Researcher: The site on dUTP diphosphatase from Clostridium botulinum mixes aromatic and aliphatic side chains with charged ones, across both helices and loops. How does a 63-residue minibinder cover the greasy parts while accommodating the charges?

The target sequence is: MKFTEMFDMQKKLDERIEVKHENSINFNDKIVATLVELSEFSNEVRWFKKWSNKSASPKEVILEEGVDILHFLLSLGNDIAAKGNDEGVKLFDYTSCNCGDDLSNIYIYFVGEIIELFYKYNKFDSFVMNVQYYTVMSIYLHLMKSIGFNEKDIETAYYKKNEINHKRQDNNY

The starting binder sequence is: MFTKEDIRQFAELAPRYLIPQPGGRGRPNFEIKPDGPTPEEAATLRRLLDKLYAYIDRVEAEQ

Co-folded model of the target and the binder:
Amino acid sequence: MKFTEMFDMQKKLDERIEVKHENSINFNDKIVATLVELSEFSNEVRWFKKWSNKSASPKEVILEEGVDILHFLLSLGNDIAAKGNDEGVKLFDYTSCNCGDDLSNIYIYFVGEIIELFYKYNKFDSFVMNVQYYTVMSIYLHLMKSIGFNEKDIETAYYKKNEINHKRQDNNY
Amino acid sequence: MFTKEDIRQFAELAPRYLIPQPGGRGRPNFEIKPDGPTPEEAATLRRLLDKLYAYIDRVEAEQ
């Protein structure tokens, strides 16, 4: 799956937010936000809540939370590209990992690889960062596929959410 | 050091022939597809991965 257009769309939104609020979130804050959104997504899927009879949320709600993860992943990728002066992460054709079908294992692997972006960001050159980011995105795709979402679902939902986020920057939202 | 050619080769070959694996514990963990890459393509990917792992090990040893 290629995200080239979505990287550019996310960059424009992030720049608009930074200008309007005269503030930007740093790389580490985006790592925290990614982990928070992953947990909110997981609360809607509910696979690990064995003590509850409550069903998973509607697929539309789950997809929206999954796109919220993607927003921060795209913002992180733009930061990596800018820091390395290297557009590599924006041009990759991302593939799903071989992460199995256990959602708890997939979640734990995803958290671990997201945290590795934090550890590597100031230690290594752009190539190591590009490879680490590639691994993170491969788990994201695997997670979304495991929940039943294809590339078209993700793309369509991202475009809709990006439009909503632009409207929120308008004074009436 | 990784050259622009190393990055280009990785971007071309990895989506086609690398299978990302979990559990690398700070090391990118990949399997090369047993079928698909030519011997030259597989050798290029092994060289890039070996270079990556050696660089990670060197930086970590300096910590």

Modeller: All the structures and changes in binding here are computed, not measured. The binder's two helices meet target Phe92, Phe124, Phe127, Val128 and Val131, while its Pro20 forms a backbone hydrogen bond with target Asn98. Each mutant is compared with the template, the best design so far, and edits always name binder residues.

Researcher: What does Pro15Met+Pro22Trp do?

Modeller: Pro15, in the first helix, rests against target Asp93, and Pro22, in a loop, against target Cys99 and Tyr109. The pair is expected to hurt. The mutant cannot be placed reliably, so its contacts are unknown. Tryptophan may be too bulky here, but neither edit is tested alone.

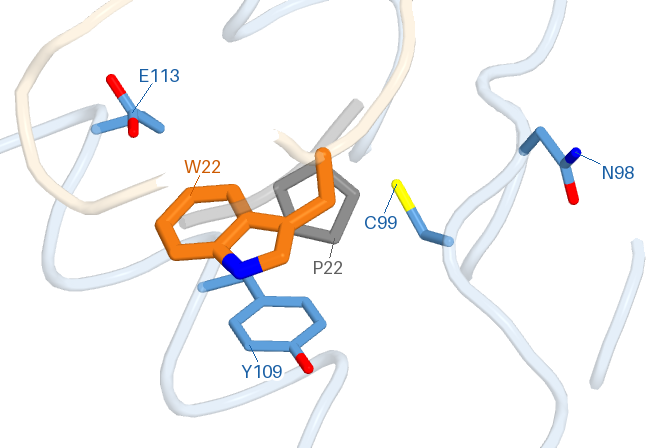
Pro22Trp near target Asn98, Cys99, Tyr109 and Glu113, with the old side chain gray, the new one orange and target residues blue. Dashes in these pictures mark polar contacts in a single prediction; the text goes by what most predictions agree on, which may be fewer bonds.

Researcher: And Ala11Leu, in the first helix?

Modeller: Ala11 touches target Phe92. The mutant ranks level with the template. Leucine keeps that contact and also reaches target Gly88, so there seems to be room for it but little reward.

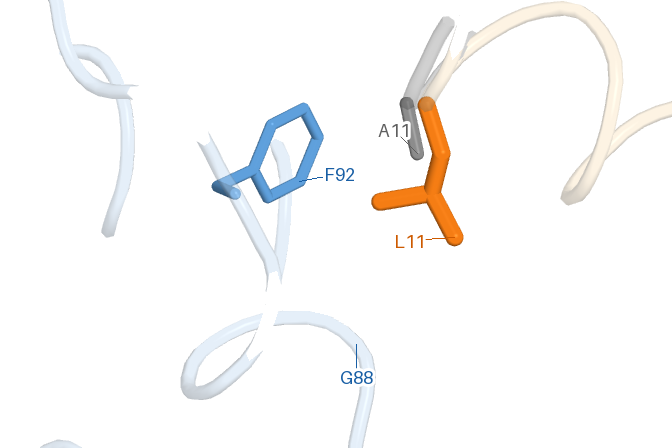
Ala11Leu with target Gly88 and Phe92.

Researcher: What about Tyr55Phe?

Modeller: Tyr55, in the second helix, lies against target Phe124, Asp125 and Val128. Predicted binding is essentially unchanged. Phenylalanine meets the same residues, suggesting that the hydroxyl contributes little. Elsewhere, binder Gln21 loses contact with target Asn98.

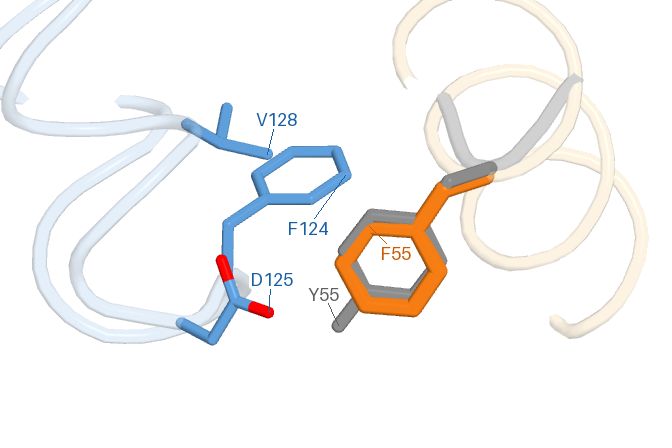
Tyr55Phe with target Phe124, Asp125 and Val128.

Researcher: How does Ala42Glu fare?

Modeller: Ala42 is in the second helix and has no lasting contact with the target. The edit is computed to be neutral. Glutamate finds no partner there either, so its charge probably just faces water.

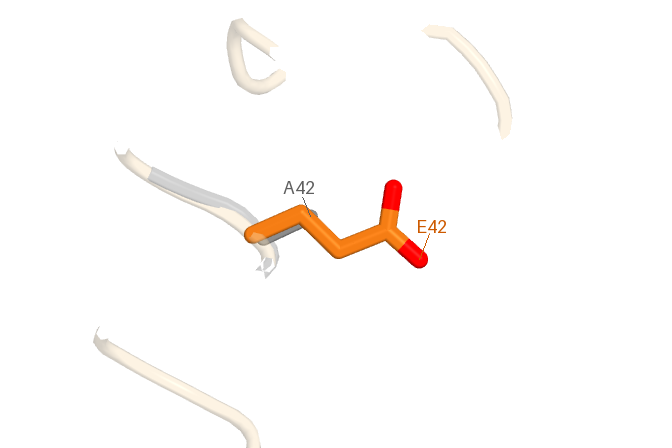
Ala42Glu, with no target residue near enough to draw.

Researcher: What happens with Gly26Arg?

Modeller: The backbone of this loop glycine hydrogen-bonds to target Lys120. The mutant comes out even in the prediction. Arginine preserves the bond, touches target Glu116 and Tyr119, and forms a salt bridge with Glu116, while binder Gln21 leaves target Asn98. An exposed ion pair may barely repay the cost of shedding water and restraining a long side chain.

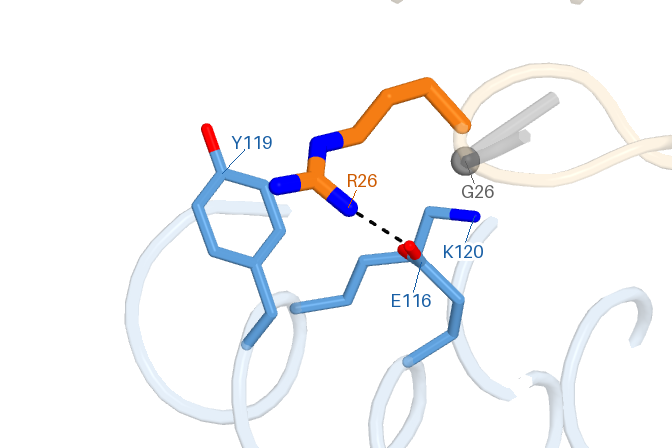
Gly26Arg with target Glu116, Tyr119 and Lys120.

Researcher: And Gln21Leu+Pro22Asp?

Modeller: In the template's loop, Gln21 touches target Asn98, and Pro22 touches target Cys99 and Tyr109. This mutant is expected to be a weaker binder. Its placement is too uncertain to give contacts. A carboxylate may suit those largely nonpolar neighbours poorly, though the leucine could also be responsible.

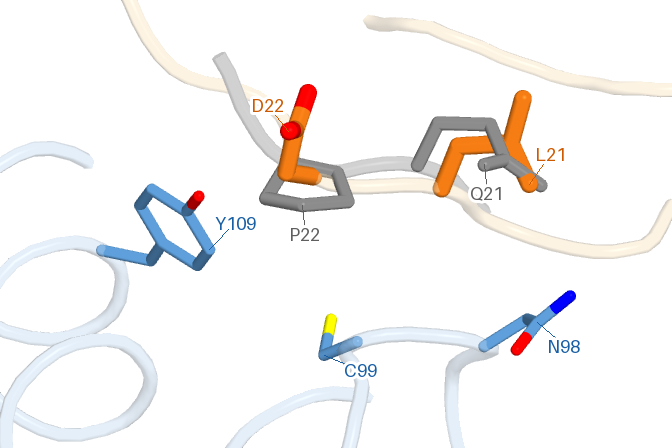
Pro22Asp and Gln21Leu with target Asn98, Cys99 and Tyr109.

Researcher: What does Ala11Ser do?

Modeller: It replaces the methyl group beside target Phe92, and is expected neither to help nor to hurt. Serine still touches the ring. With leucine also tolerated, this position seems fairly indifferent to size and polarity.

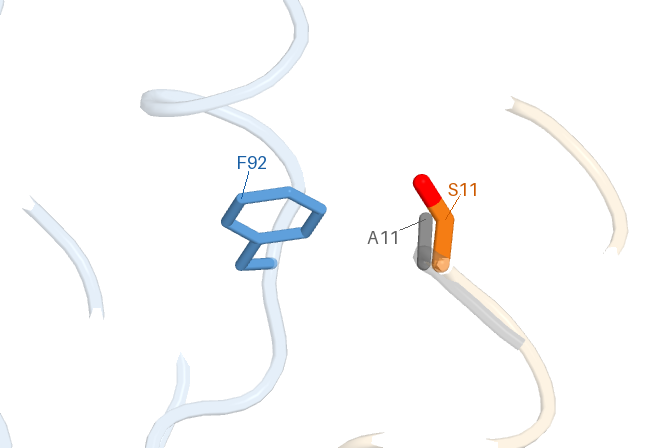
Ala11Ser with target Phe92.

Researcher: How about Phe10Lys+Pro15Lys?

Modeller: Phe10, in the first helix, nestles among target Phe92, Phe127 and Val131, and Pro15 sits by target Asp93. The mutant comes out far behind in the prediction, and no dependable arrangement of the complex emerges. Putting a charge into that hydrophobic cluster is a plausible cause, since burial strips it of water, but the two lysines cannot be judged separately.

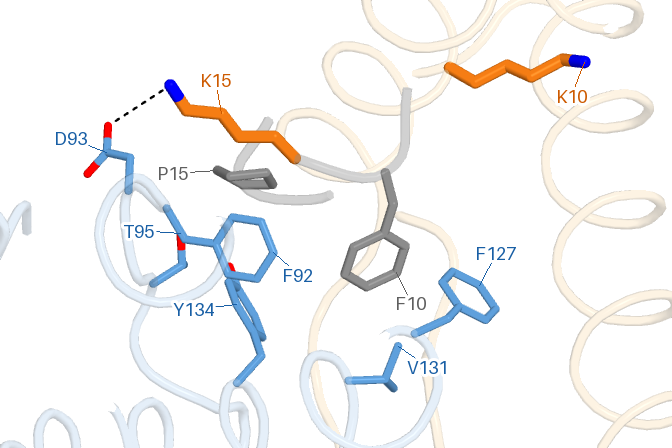
Pro15Lys and Phe10Lys with target Phe92, Asp93, Thr95, Phe127, Val131 and Tyr134.

Researcher: And Pro15Glu+Pro22Ala?

Modeller: These prolines contact target Asp93 and the Cys99 and Tyr109 pair, respectively. The mutant ranks about the same as the template. Alanine keeps both contacts, and glutamate stays beside Asp93 despite their like charges. Hydrogen bonds appear from binder Lys4 to the target Asn85 backbone and from binder Gln21 to target Asn98. Neither proline seems essential, so the earlier setbacks more likely reflect the particular replacements or accompanying edits.

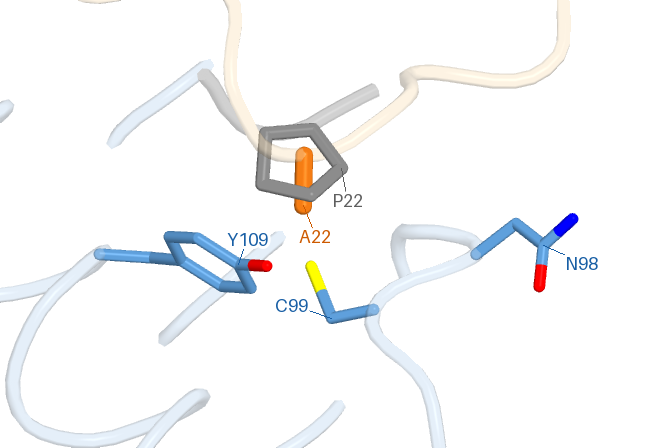
Pro22Ala with target Asn98, Cys99 and Tyr109.

Researcher: What comes of Tyr55Leu?

Modeller: The tyrosine spans target Phe124, Asp125 and Val128. Replacing it leaves predicted binding about where it is. Leucine only grazes Phe124, so the ring's wider contact apparently brings little net benefit.

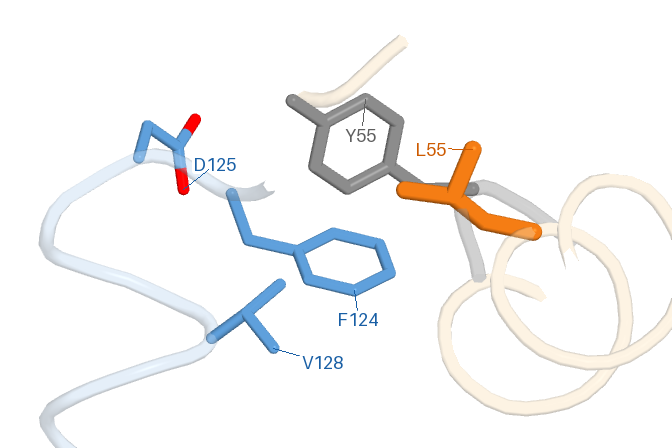
Tyr55Leu with target Phe124, Asp125 and Val128.

Researcher: What about Met1His?

Modeller: Met1, at the binder's N-terminus, just brushes target Asp125. The edit is computed to make no real difference. Histidine makes the same glancing contact, probably too slight to matter.

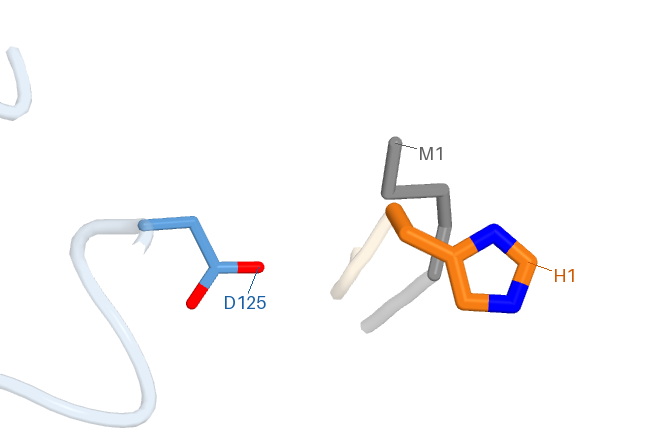
Met1His with target Asp125.

Researcher: And Met1Gly?

Modeller: That removes the side chain skimming target Asp125. The mutant ranks alongside the template. Glycine has no persistent contact, which suggests that this terminal side chain is dispensable.

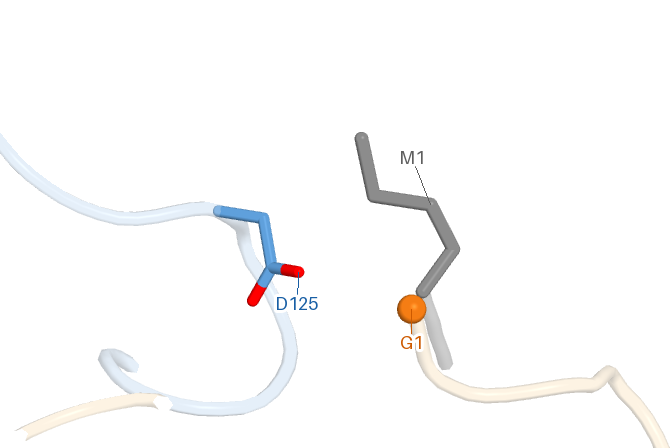
Met1Gly with target Asp125.

Researcher: How does Tyr55Asp fare?

Modeller: The template still has its tyrosine against target Phe124, Asp125 and Val128. The mutant is expected to be a much stronger binder and becomes the template. Aspartate gives up that packing and sits near Asp125, a like charge, so the local contacts do not explain the gain. Elsewhere, binder Ile7 gains target Asp86, binder Phe10 gains target Tyr134, and binder Gln21 loses target Asn98. The binder may settle differently, but losing the ring seems insufficient, since leucine brings no such benefit.

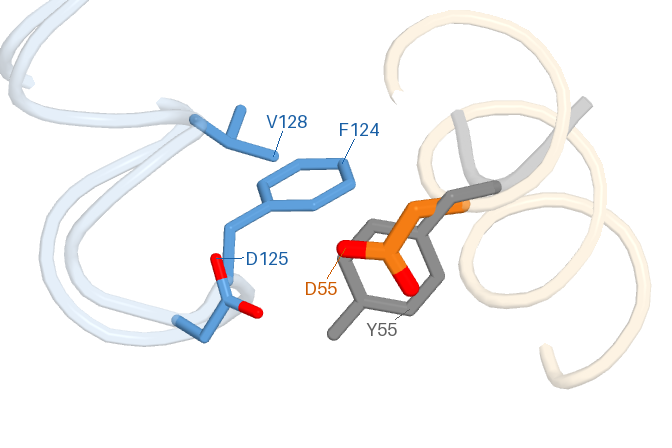
Tyr55Asp with target Phe124, Asp125 and Val128.

Researcher: What does Gly24Thr+Ala42Glu do on that template?

Modeller: Gly24, in the loop, lightly touches target Glu113, while Ala42 is off the interface. The pair is computed to be favorable and is carried forward along with Asp55. Neither new side chain holds a target contact, but the backbone of binder Gly23 now hydrogen-bonds to target Glu113, and binder Asp55 rests on target Phe124. Threonine has less backbone freedom than glycine and might steady the loop. Ala42Glu alone is neutral on the starting design, but that does not settle the credit here.

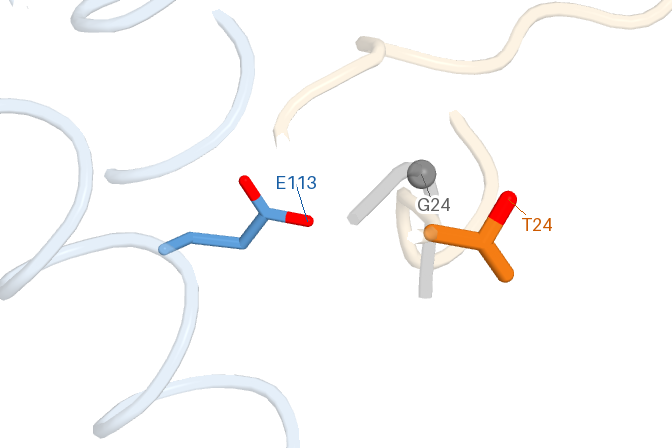
Gly24Thr with target Glu113.

Researcher: And Pro15Ser?

Modeller: Pro15 borders target Asp93. The prediction puts this mutant on a par with the template. Serine keeps the contact, while binder Ala14 gains target Tyr134 and binder Ile7 loses target Phe92. Again, the proline ring seems unnecessary here.

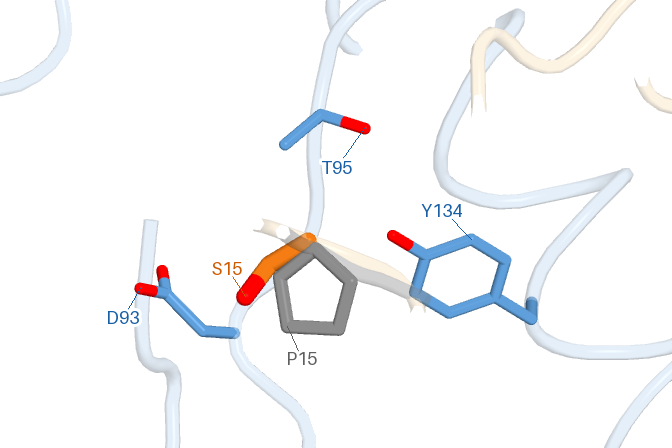
Pro15Ser with target Asp93, Thr95 and Tyr134.

Researcher: What happens with Phe10Val?

Modeller: Phe10 now contacts target Phe92, Phe127, Val131 and Tyr134. The mutant ranks worse. Valine retains only Phe127 and Val131. Binder Ile7 also loses target Asp86 and Phe92, and binder Pro22 loses target Cys99. New contacts from binder Ala11 to target Leu91 and binder Ala14 to target Tyr134, including a hydrogen bond, evidently do not compensate. Valine is hydrophobic but probably too short to span the cluster, which fits the suspicion about lysine: the position seems to need nonpolar bulk.

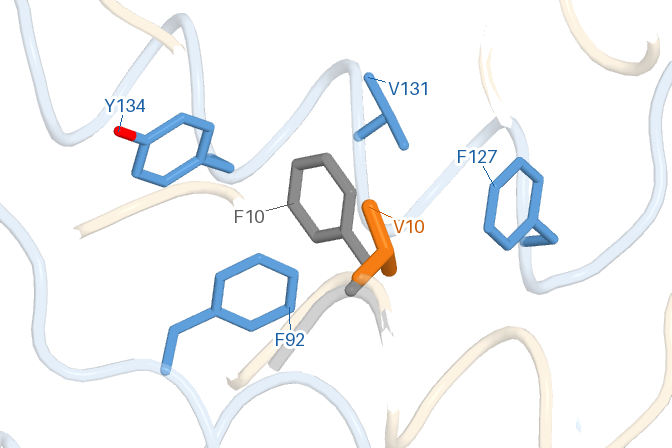
Phe10Val with target Phe92, Phe127, Val131 and Tyr134.

Researcher: How about Asp35Glu+Asp50Ala?

Modeller: Asp35, in a loop, and Asp50, in the second helix, both lack regular contact with the target. The pair is expected to have little effect. The replacements also stay clear of it, which probably explains the tolerance.

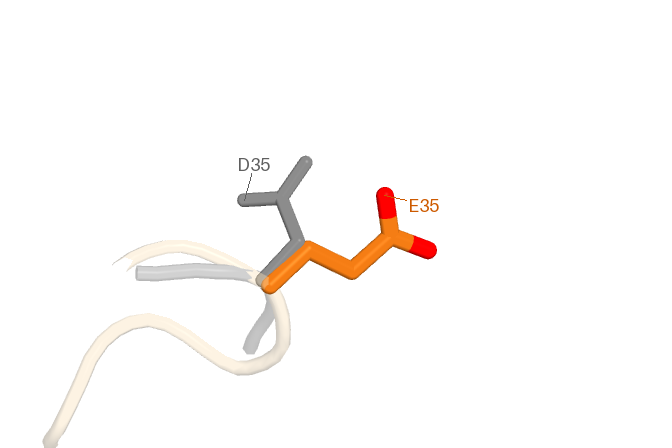
Asp35Glu, with no target residue within drawing range.

Researcher: And Ala14Pro+Leu18Ile?

Modeller: Ala14, in the first helix, grazes target Tyr134, and Leu18, in the first strand, grazes target Thr95. The combination is expected to hurt greatly. Both light contacts disappear, as does the bond from binder Gly23 to target Glu113, although binder Arg25 gains target Gly112 and a salt bridge with Glu116. Proline has no backbone NH and may distort the helix right beside Pro15, but the isoleucine's share is unknown.

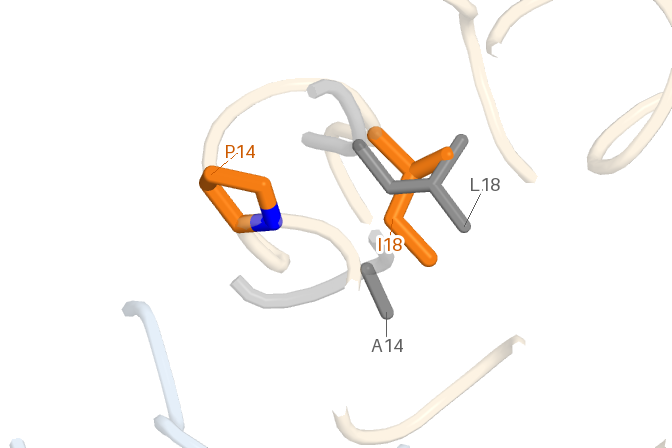
Ala14Pro and Leu18Ile, with the old binder overlaid on the new pose and no target residue close enough to draw.

Researcher: What does Leu48Ile+Leu52Tyr do?

Modeller: Both leucines are in the second helix, Leu48 against target Phe127 and Leu52 against target Phe127, Val128 and Val131. The edits are computed to be strongly unfavorable. Ile48 keeps its contact, but Tyr52 retains only the valines. Binder Asp6 loses target Phe127, binder Ile7 loses target Phe92, and the bond from binder Gly23 breaks, while binder Arg25 again reaches target Gly112 and pairs with Glu116. A larger ring or a branch near the backbone could disturb this close packing, and either edit might be responsible.

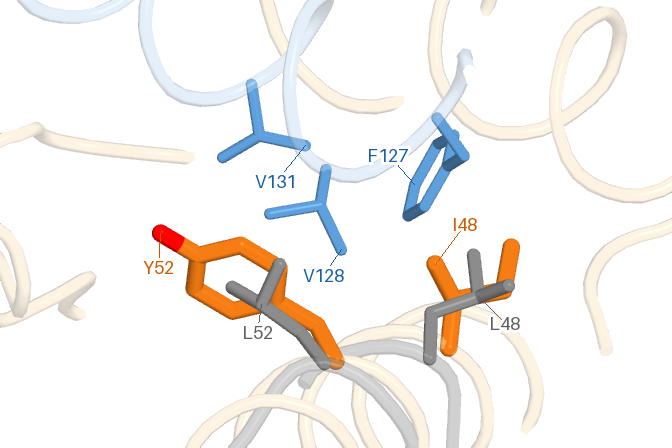
Leu52Tyr and Leu48Ile with target Phe127, Val128 and Val131.

Researcher: Which design is best overall?

Modeller: The one carrying Gly24Thr+Ala42Glu+Tyr55Asp. It comes out far ahead of the start in the prediction, and its interface is modelled with confidence.

Its sequence is: MFTKEDIRQFAELAPRYLIPQPGTRGRPNFEIKPDGPTPEEEATLRRLLDKLYADIDRVEAEQ

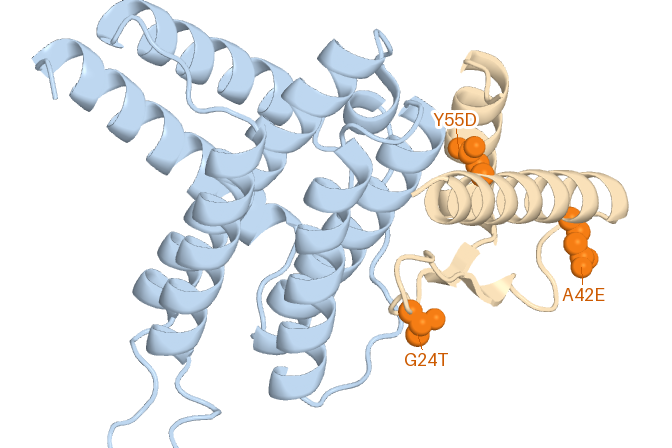
The final complex, with the target pale blue, the binder pale orange and side chains that differ from the start as orange spheres.

Researcher: So what does this target want from a binder?

Modeller: The predictions favor hydrophobic cover over target Phe92, Phe127, Val131 and Tyr134. That means a large nonpolar side chain at binder position 10, best filled here by phenylalanine, supported by Ile7 and Phe30, with leucines kept at 48 and 52. Binder Ile56 and Val59 cover target Phe124. The best model also has backbone hydrogen bonds from binder Pro20, Gly23 and Gly26 to target Asn98, Glu113 and Lys120, respectively.

They favor aspartate at binder position 55, for unclear reasons, and Thr24 together with Glu42. Positions 1, 11 and 15 tolerate some variety, and an added salt bridge to target Glu116 brings no predicted gain by itself. Avoid shrinking Phe10. On the less direct evidence of paired edits, also avoid a charge at 10, proline at 14, tryptophan or aspartate at 22, and reshaping the leucines at 48 and 52.